# Antibody variants against the bacterial enzyme MsrA

A tryptophan presents its broad indole ring on the surface of bacterial peptide methionine sulfoxide reductase MsrA, an enzyme that repairs oxidized methionine. Along with several tyrosines, an aspartate and a few lysines, it forms the site approached here by an antibody Fv.

Target sequence: MSEIAVFGAGCFWGVEERFRTLSGVNSTEVGYCGGNLPNPSYKEVCTGTTDHAEVVKIDFNPRDITYRELLDIFFRSHNPTTLNRQGPDVGTQYRSVVFYSTEEQKVIAEEVLKEQQESGRFDLPIVTQIVELNNYFAAEEYHQKYLYKKGVTSCGL

Starting antibody: VH: QVQLVQSGAEVKKPGASVKVSCKGSGYTFIDSAIHWVRQAPGQRLEWIGEILAINGKAKYNQKFKGRVTLTVDISASTAYMELSSLRSEDTAVYYCARSPLGSPLGHAFDIWGQGTLVTVSS VL: DVVMTQSPLSLPVTPGEPASISCRSSQSTDYEDEPIVINWYLQKPGQSPQLLIYGGSNRFSGVPDRFSGSGSGTDFTLKISRVEAEDVGVYYCMQASLDSYTFGQGTKVEIK

Co-folded model of the target and the binder:
């Protein structure tokens, strides 16, 4: 049993590691999504001119971890209030975005966004885009599991 | 403000050890790697090693293998470099520098400490 | 083992004129899908190094737009379009990888 979630929350190296080790996540892949250029390279996306977001595609088992739970982690793990940036990383490729693949996902994402906005956790308005999944392309193998390959592990503590 | 503050200058005899500290502030310490770089008088910058703040995993320049130990104290937001069996050739300014993990800056050293002069003389 | 070679090693300049520093890697950046990451630092007299350019061409926050980086393969260049007195110091390129970090020899820029 599997379902796909696609999130952008800044540089996809850190975003992937956040989700890769979660119980109920079968696999992750980093990629580019939502722009106009087919089969883009990392270098092309980093020009900021393709309108692609850096994203993580999450293959998960909804019986083990729900889409809502993934969204809760998503909002908790980055700053969703900064337009077209994440911390020091400036550009449309680093935007906060949820790419939904079903109407149910859209409804849940909108509900979670509203809950997060009303929670008082954020001092500024949430600017996360919720858009239909379109034009996803896998990123180069160098980028896959980048932090894991660098030596960051989620083992314990 | 993001900064790295290092311990003060040290004078050591050959054969001794030195331990230099590097305290980070103004950012989330475990989201970064700390690198150590040295510069002997009039010489180029030389990378010593990297330690991941989150788990203490270190990588070393092979030139220093067996003589350098990198550690972190997460609760104090402090990294340490210990260099043993000192020689006069180890006289240098030792810098710590940060690379933010999970960012394109993760290959660069965006914030540097002020440097710690270690003098090795008889 | 990557060796980074800078040229020139000494660069006397007149204020207001352009300056160009080159950096050559002993290994090509076209090795599979693994880009070689080249960063540039300035060490002003008596100071710690400071980041100027990362990822070959990205200007770090607060760095004036007179600084630019370019290059591919084994050859990389830092340009200062119009040198100012505050730009004096030693410029270093650095190649970064997952396992190692290697600096060039440095290029001393000074007012003549």
């Amino acid at each position: 049993m599997s379902e796909i979630a696609v999130f952008g929350a800044g540089c996809f190296w850190g975003v992937e590691e956040r989700f890769r080790t979660l119980s109920g996540v079968n696999s992750t892949e980093v990629g580019y999504c939502g722009g106009n250029l087919p089969n883009p390279s990392y270098k092309e996306v980093c020009t900021g001119t393709t309108d692609h977001a850096e994203v993580v595609k999450i293959d998960f088992n909804p019986r083990d971890i729900t889409y809502r739970e993934l969204l809760d982690i998503f909002f908790r793990s980055h700053n969703p209030t900064t337009l077209n940036r994440q911390g020091p990383d400036v550009g449309t490729q680093y935007r906060s975005v949820v790419f939904y693949s079903t109407e149910e996902q859209k409804v849940i994402a909108e509900e979670v966004l509203k809950e997060q906005q009303e929670s008082g956790r954020f001092d500024l308005p949430i600017v996360t885009q919720i858009v239909e999944l379109n034009n996803y392309f896998a990123a180069e193998e160098y980028h896959q599991k980048y932090l894991y390959k660098k030596g960051v592990t989620s083992c314990g503590l | 403000q993001v900064q790295l503050v290092q311990s003060g200058a040290e004078v050591k005899k050959p054969g001794a050890s030195v331990k230099v500290s590097c305290k980070g502030s103004g950012y989330t310490f475990i989201d970064s790697a700390i690198h150590w770089v040295r510069q002997a008088p009039g010489q180029r910058l030389e990378w010593i090693g990297e330690i991941l703040a989150i788990n203490g995993k270190a990588k070393y320049n092979q030139k220093f293998k067996g003589r350098v130990t990198l550690t972190v104290d997460i609760s104090a937001s402090t990294a340490y470099m210990e260099l043993s069996s000192l020689r006069s050739e180890d006289t240098a300014v030792y810098y710590c520098a940060r690379s933010p993990l999970g960012s394109p800056l993760g290959h660069a050293f965006d914030i540097w400490g002020q440097g710690t002069l270690v003098t090795v003389s008889s | 083992d990557v060796v980074m070679t800078q040229s020139p090693l000494s660069l006397p300049v007149t204020p207001g004129e352009p300056a160009s520093i080159s950096c050559r890697s002993s290994q090509s950046t076209d090795y599979e899908d693994e880009p070689i990451v080249i960063n540039w630092y300035l060490q002003k007299p008596g100071q710690s190094p400071q980041l100027l350019i990362y990822g070959g061409s990205n200007r770090f926050s607060g760095v004036p737009d007179r600084f630019s980086g370019s290059g591919s393969g084994t050859d990389f260049t830092l340009k200062i379009s119009r040198v100012e007195a505050e730009d004096v110091g030693v410029y270093y390129c650095m190649q970064a990888s997952l396992d190692s970090y290697t600096f060039g020899q440095g290029t001393k820029v000074e007012i003549k």

All structures and outcomes below are computed rather than measured, so real binding may differ. Antibody residues are marked heavy or light and numbered sequentially along each chain, while unmarked residues, such as that tryptophan, W13, belong to the target. Each mutant is built from the best design so far, the incumbent, and compared with it.

1. Heavy E50→Y replaces a CDR-H2 glutamate that forms a salt bridge with K150. Predicted binding is weaker, and the starting design stays. The mutant cannot be placed reliably on the target, but a neutral ring would give up the charge pairing, a plausible cost.

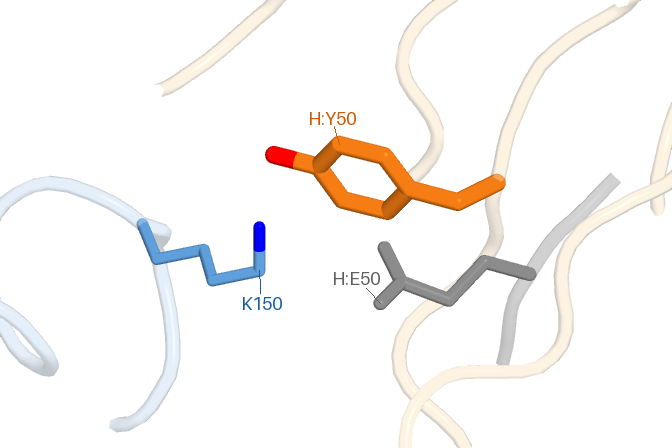
Heavy E50→Y beside K150, with the old side chain in gray, the new one in orange and the target in blue. Throughout, dashed lines are the polar contacts of just the one model drawn; the description keeps to bonds found in a majority of the models.

2. Heavy L101→E + light L98→Y changes two leucines, the first resting against K150 from CDR-H3 and the second against Y146 from CDR-L3. The pair is inferior by the score. Its binding geometry is uncertain, and either replacement could have disturbed a useful nonpolar contact.

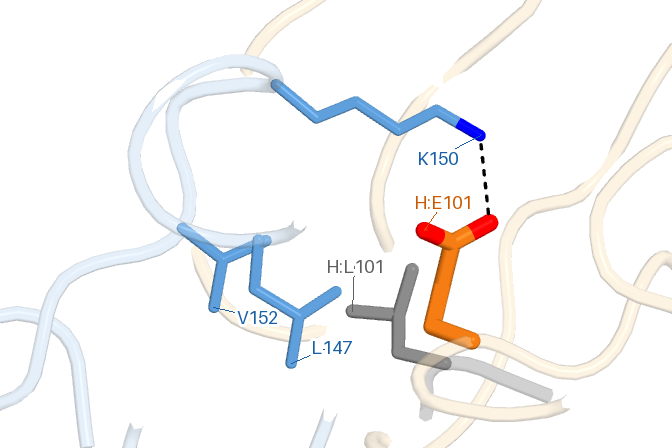
Heavy L101→E with target residues L147, K150 and V152.

3. Heavy S103→Y alters a CDR-H3 serine that hydrogen-bonds to D89. This is predicted to weaken binding. No dependable arrangement emerges, though tyrosine carries its hydroxyl much farther from the backbone and probably cannot reproduce the serine's bond.

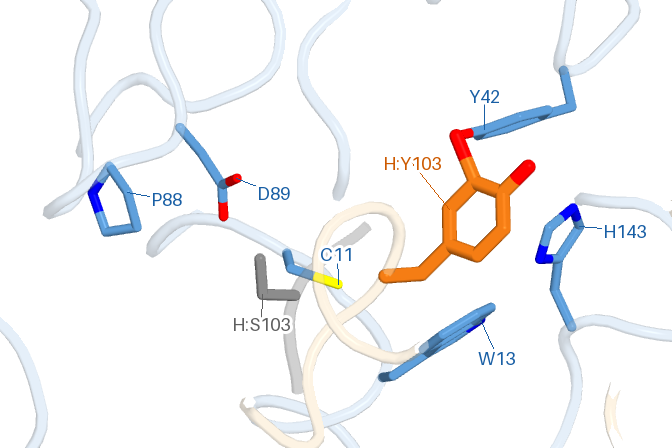
Heavy S103→Y among target residues including W13, P88 and D89.

4. Heavy S103→D + light Y101→W replaces the same partner of D89, along with a CDR-L3 tyrosine that grazes K150. The mutant is predicted to bind more weakly. Its structure is too uncertain to interpret. Repulsion between the new aspartate and D89 is possible, but cannot be separated from the effect of the tryptophan.

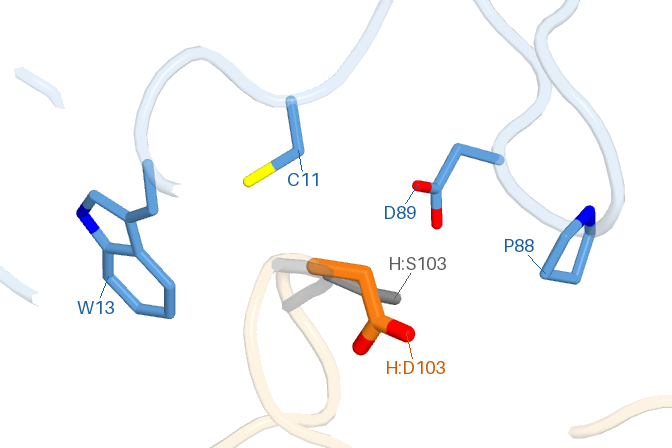
Heavy S103→D with target residues C11, W13, P88 and D89.

5. Heavy G102→F + heavy G106→L gives side chains to two CDR-H3 glycines. The first only brushes C11, W13, G14 and L147, and the second has no consistent contact. Predicted binding is far stronger, making this the new incumbent. The phenylalanine lies against G14 and L147, while the leucine meets W13, Y146 and K150. Burying this surface probably outweighs the loss of a hydrogen bond from heavy H107 to Y142, although each replacement's share is unknown.

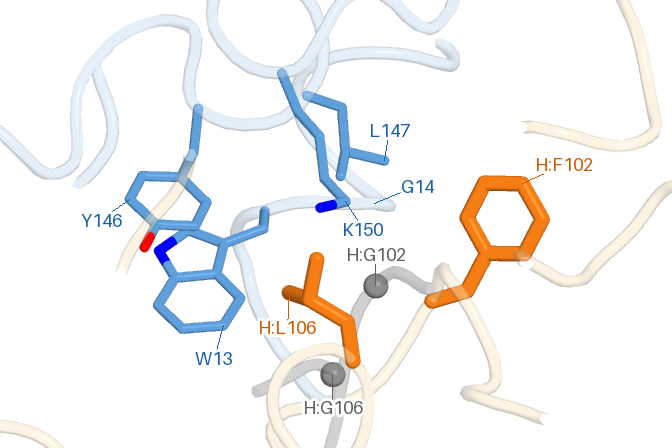
Heavy G102→F + heavy G106→L with target residues W13, G14, Y146, L147 and K150.

6. Heavy L52→I + heavy L106→N changes a CDR-H2 leucine touching G151 and V152 and the leucine now set against W13, Y146 and K150. The result is far inferior by the score. There is no trustworthy model of the complex. A polar amide would seem a poor match for two aromatic rings and a lysine's hydrocarbon stem, but the isoleucine may also contribute.

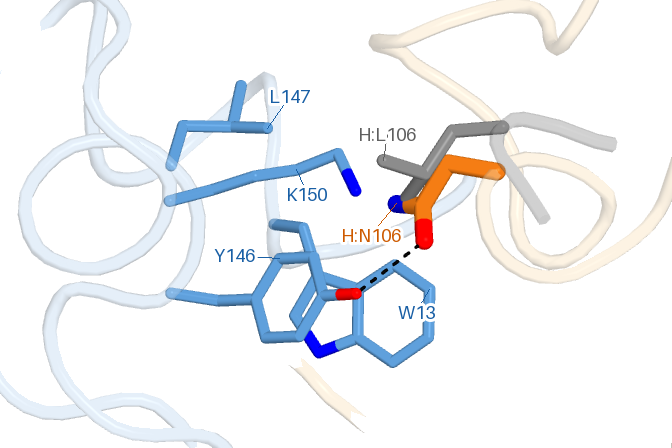
Heavy L106→N with target residues W13, Y146, L147 and K150.

7. Heavy P104→A removes a CDR-H3 proline that sits against C11, D89 and Y94. The mutant is predicted to bind more tightly and becomes the incumbent. The alanine's backbone now hydrogen-bonds to D89. Proline lacks a backbone NH, so making that donor available is a likely source of the gain.

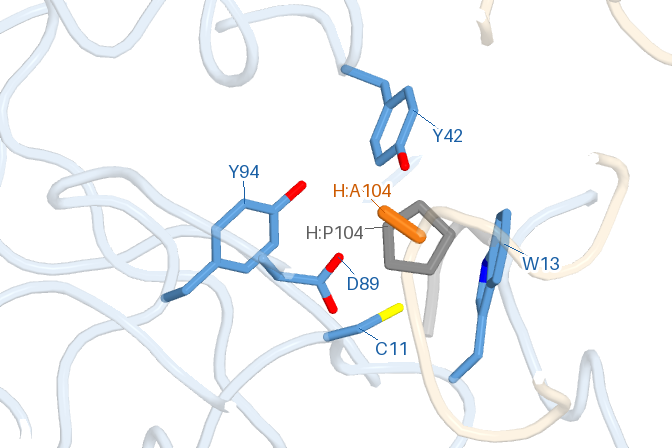
Heavy P104→A with target residues C11, W13, Y42, D89 and Y94.

8. Heavy E50→Q + light P35→I alters the salt-bridge partner of K150 and a CDR-L1 proline touching Y142. Together they are predicted to weaken binding, and neither is kept. Glutamine holds K150 through a hydrogen bond, and isoleucine reaches W13, Y42, Y142, H143 and Y146. Elsewhere, light D30 pairs with K43, heavy L52 meets K150 and heavy H107 meets W13. Losing the charge opposite K150 may outweigh these additions, though the pair leaves that unresolved.

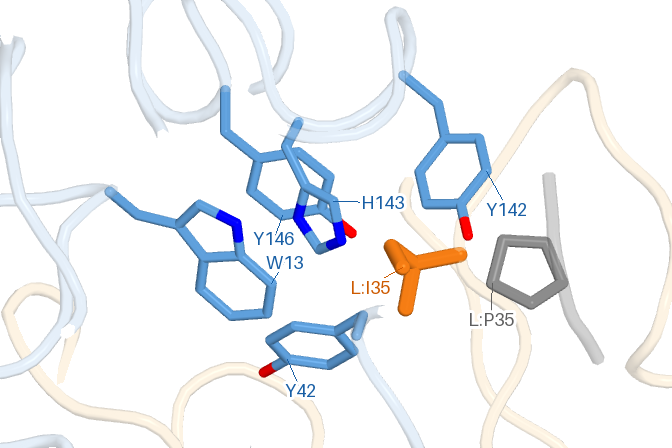
Light P35→I with target residues W13, Y42, Y142, H143 and Y146.

9. Heavy S103→L exchanges the serine bonded to D89 for a nonpolar residue. Predicted binding is much weaker. The antibody shifts, bringing the leucine against G14, V15, R18 and S77, with a backbone-to-backbone hydrogen bond to S77. Meanwhile heavy L52, heavy K57 and heavy K59 lose their contacts with V152, G151 and the K150 backbone, respectively. The serine's bond appears to help position the whole interface.

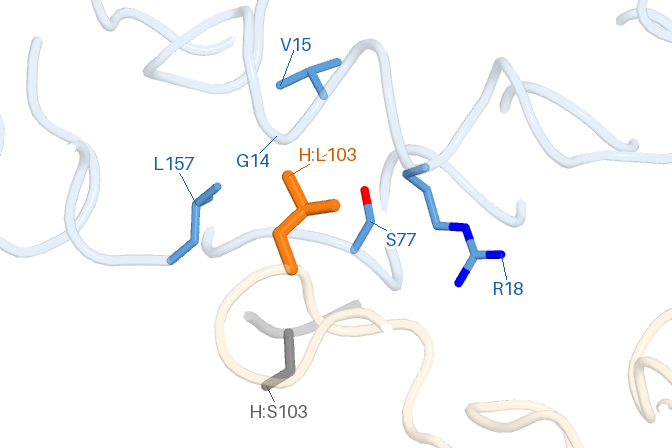
Heavy S103→L, with the old antibody laid onto the new pose, near target residues G14, V15, R18 and S77.

10. Heavy F102→Y adds a hydroxyl to the ring lying on G14 and L147. Predicted binding is about the same, so phenylalanine stays. Tyrosine retains the L147 contact but not the one with G14, suggesting that the ring does the useful work and the hydroxyl offers no net benefit.

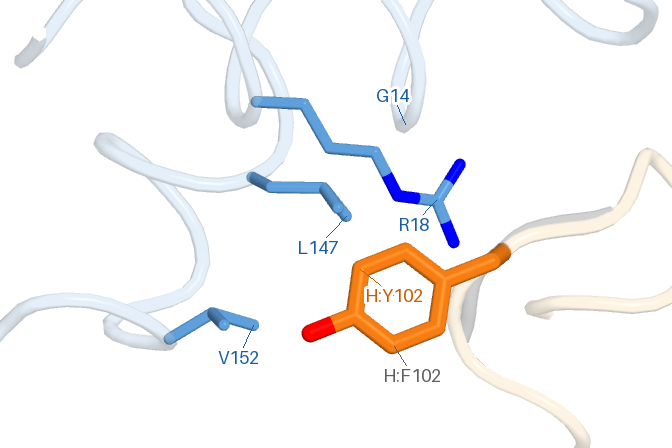
Heavy F102→Y with target residues G14, R18, L147 and V152.

11. Heavy A104→M lengthens the residue whose backbone bonds to D89. This mutant is inferior by the score. Methionine preserves that bond and adds packing against C11, W13, D89 and Y94, so the contacts do not explain the decline.

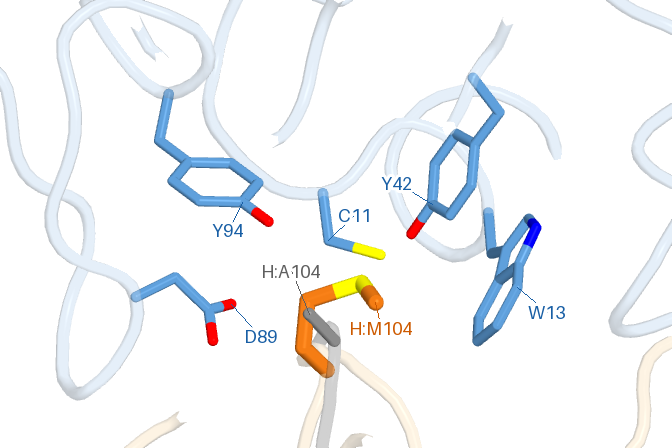
Heavy A104→M with target residues C11, W13, Y42, D89 and Y94.

12. Heavy L106→Y puts an aromatic ring in place of the leucine touching W13, Y146 and K150. The antibody is predicted to bind far more weakly. Its placement is unresolved, but the longer, rigid side chain may not fit the space that leucine occupies.

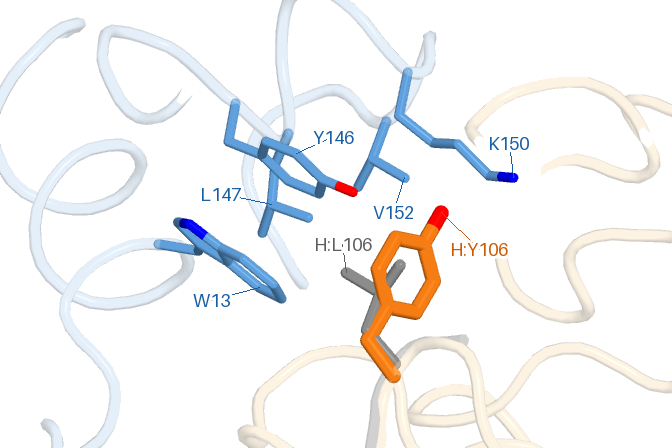
Heavy L106→Y with target residues W13, Y146, L147, K150 and V152.

13. Light P35→L changes the proline beside Y142, this time alone. The replacement is predicted to strengthen binding and is carried forward. Leucine spans W13, Y42 and Y142, and light D30 gains a salt bridge with K43, while light Y101 loses a hydrogen bond to K150. Wider coverage of the aromatic patch and the new charge pair probably account for the gain. Isoleucine makes similar contacts in mutant 8, which casts suspicion on heavy E50→Q there.

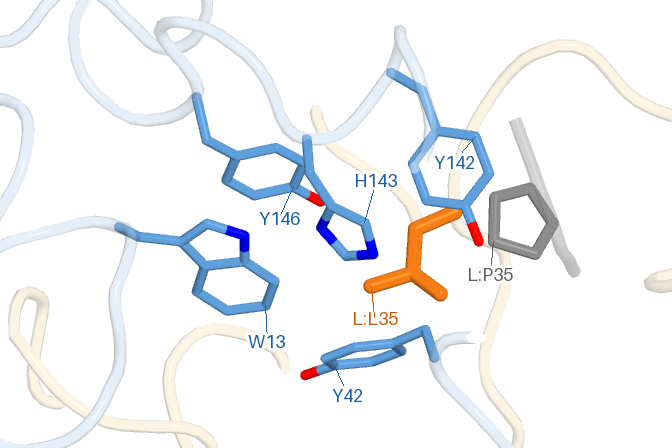
Light P35→L with target residues W13, Y42, Y142, H143 and Y146.

14. Light T29→W enlarges a CDR-L1 threonine that only skims K43. The mutant is roughly level by the score, and the incumbent stands. Tryptophan finds no lasting contact, presumably because this position lies at the rim of the interface.

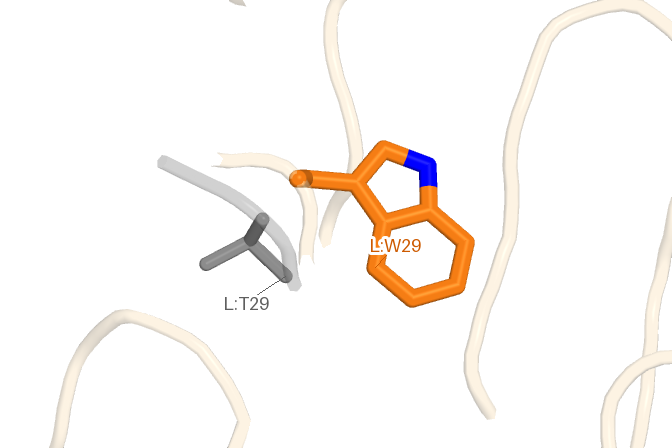
Light T29→W, with the old antibody laid onto the new pose and no target residue near enough to draw.

15. Heavy I30→T + heavy A104→R changes a CDR-H1 residue with no regular target contact and the alanine bonded to D89. Predicted binding is essentially unchanged, and neither replacement is adopted. Threonine also stays clear of the target. Arginine keeps the backbone bond, touches C46 and hydrogen-bonds to Y94, while heavy L52 gains contact with K150. These additions may offset the cost of accommodating a long side chain, so size alone seems not to explain the methionine result.

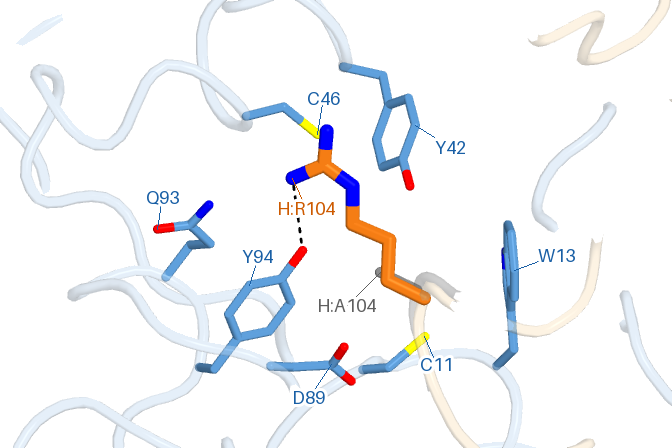
Heavy A104→R among target residues including C46, D89 and Y94.

16. Heavy S103→N + heavy L106→S replaces the serine bonded to D89 and the leucine against W13, Y146 and K150. The combination is predicted to weaken binding greatly. Asparagine rests on P88 without the D89 bond, and the new serine reaches only W13. Heavy F102 also leaves G14, although heavy L101 gains V152 and light L35 gains H143. Both the missing bond and the reduced nonpolar packing could be responsible.

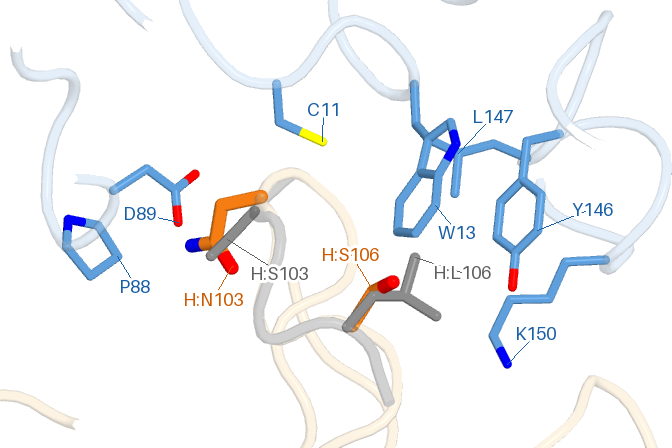
Heavy S103→N + heavy L106→S among target residues including W13, P88, D89, Y146 and K150.

The best design overall is mutant 13, which carries heavy G102→F + heavy P104→A + heavy G106→L + light P35→L. It is predicted to bind far more tightly than the start, and its interface is modelled with confidence.

Final antibody: VH: QVQLVQSGAEVKKPGASVKVSCKGSGYTFIDSAIHWVRQAPGQRLEWIGEILAINGKAKYNQKFKGRVTLTVDISASTAYMELSSLRSEDTAVYYCARSPLFSALLHAFDIWGQGTLVTVSS VL: DVVMTQSPLSLPVTPGEPASISCRSSQSTDYEDELIVINWYLQKPGQSPQLLIYGGSNRFSGVPDRFSGSGSGTDFTLKISRVEAEDVGVYYCMQASLDSYTFGQGTKVEIK

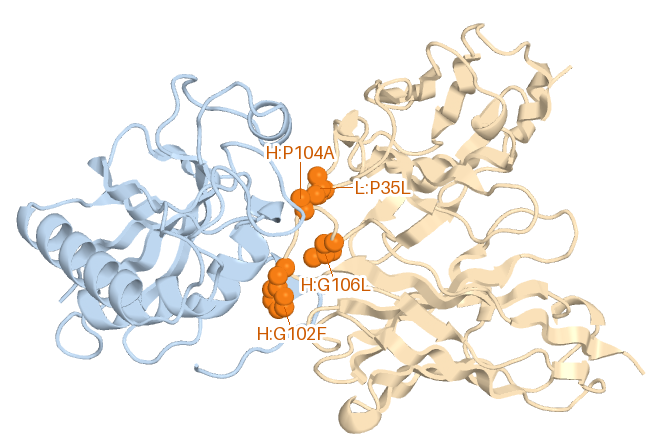
The whole final complex, with the target in pale blue, the antibody in pale orange and the side chains that differ from the start as orange spheres.

Against this target, the predictions favor nonpolar side chains around W13 and its neighbours: leucine at heavy 106 against W13, Y146 and K150, an aromatic ring at heavy 102 against L147, and leucine at light 35 across W13, Y42 and Y142.

They also favor specific polar partners. D89 is best served by serine at heavy 103 and an available backbone NH at heavy 104, where alanine is enough. K150 pairs with glutamate at heavy 50, and K43 with aspartate at light 30.

The designs that fare best in prediction avoid neutralizing heavy 50, enlarging heavy 103, placing proline or methionine at heavy 104, or putting tyrosine or a small polar residue at heavy 106, though some of that evidence comes from paired replacements. Extra contacts alone do not ensure stronger predicted binding, and the gains here all keep the links to D89 and K150 in place.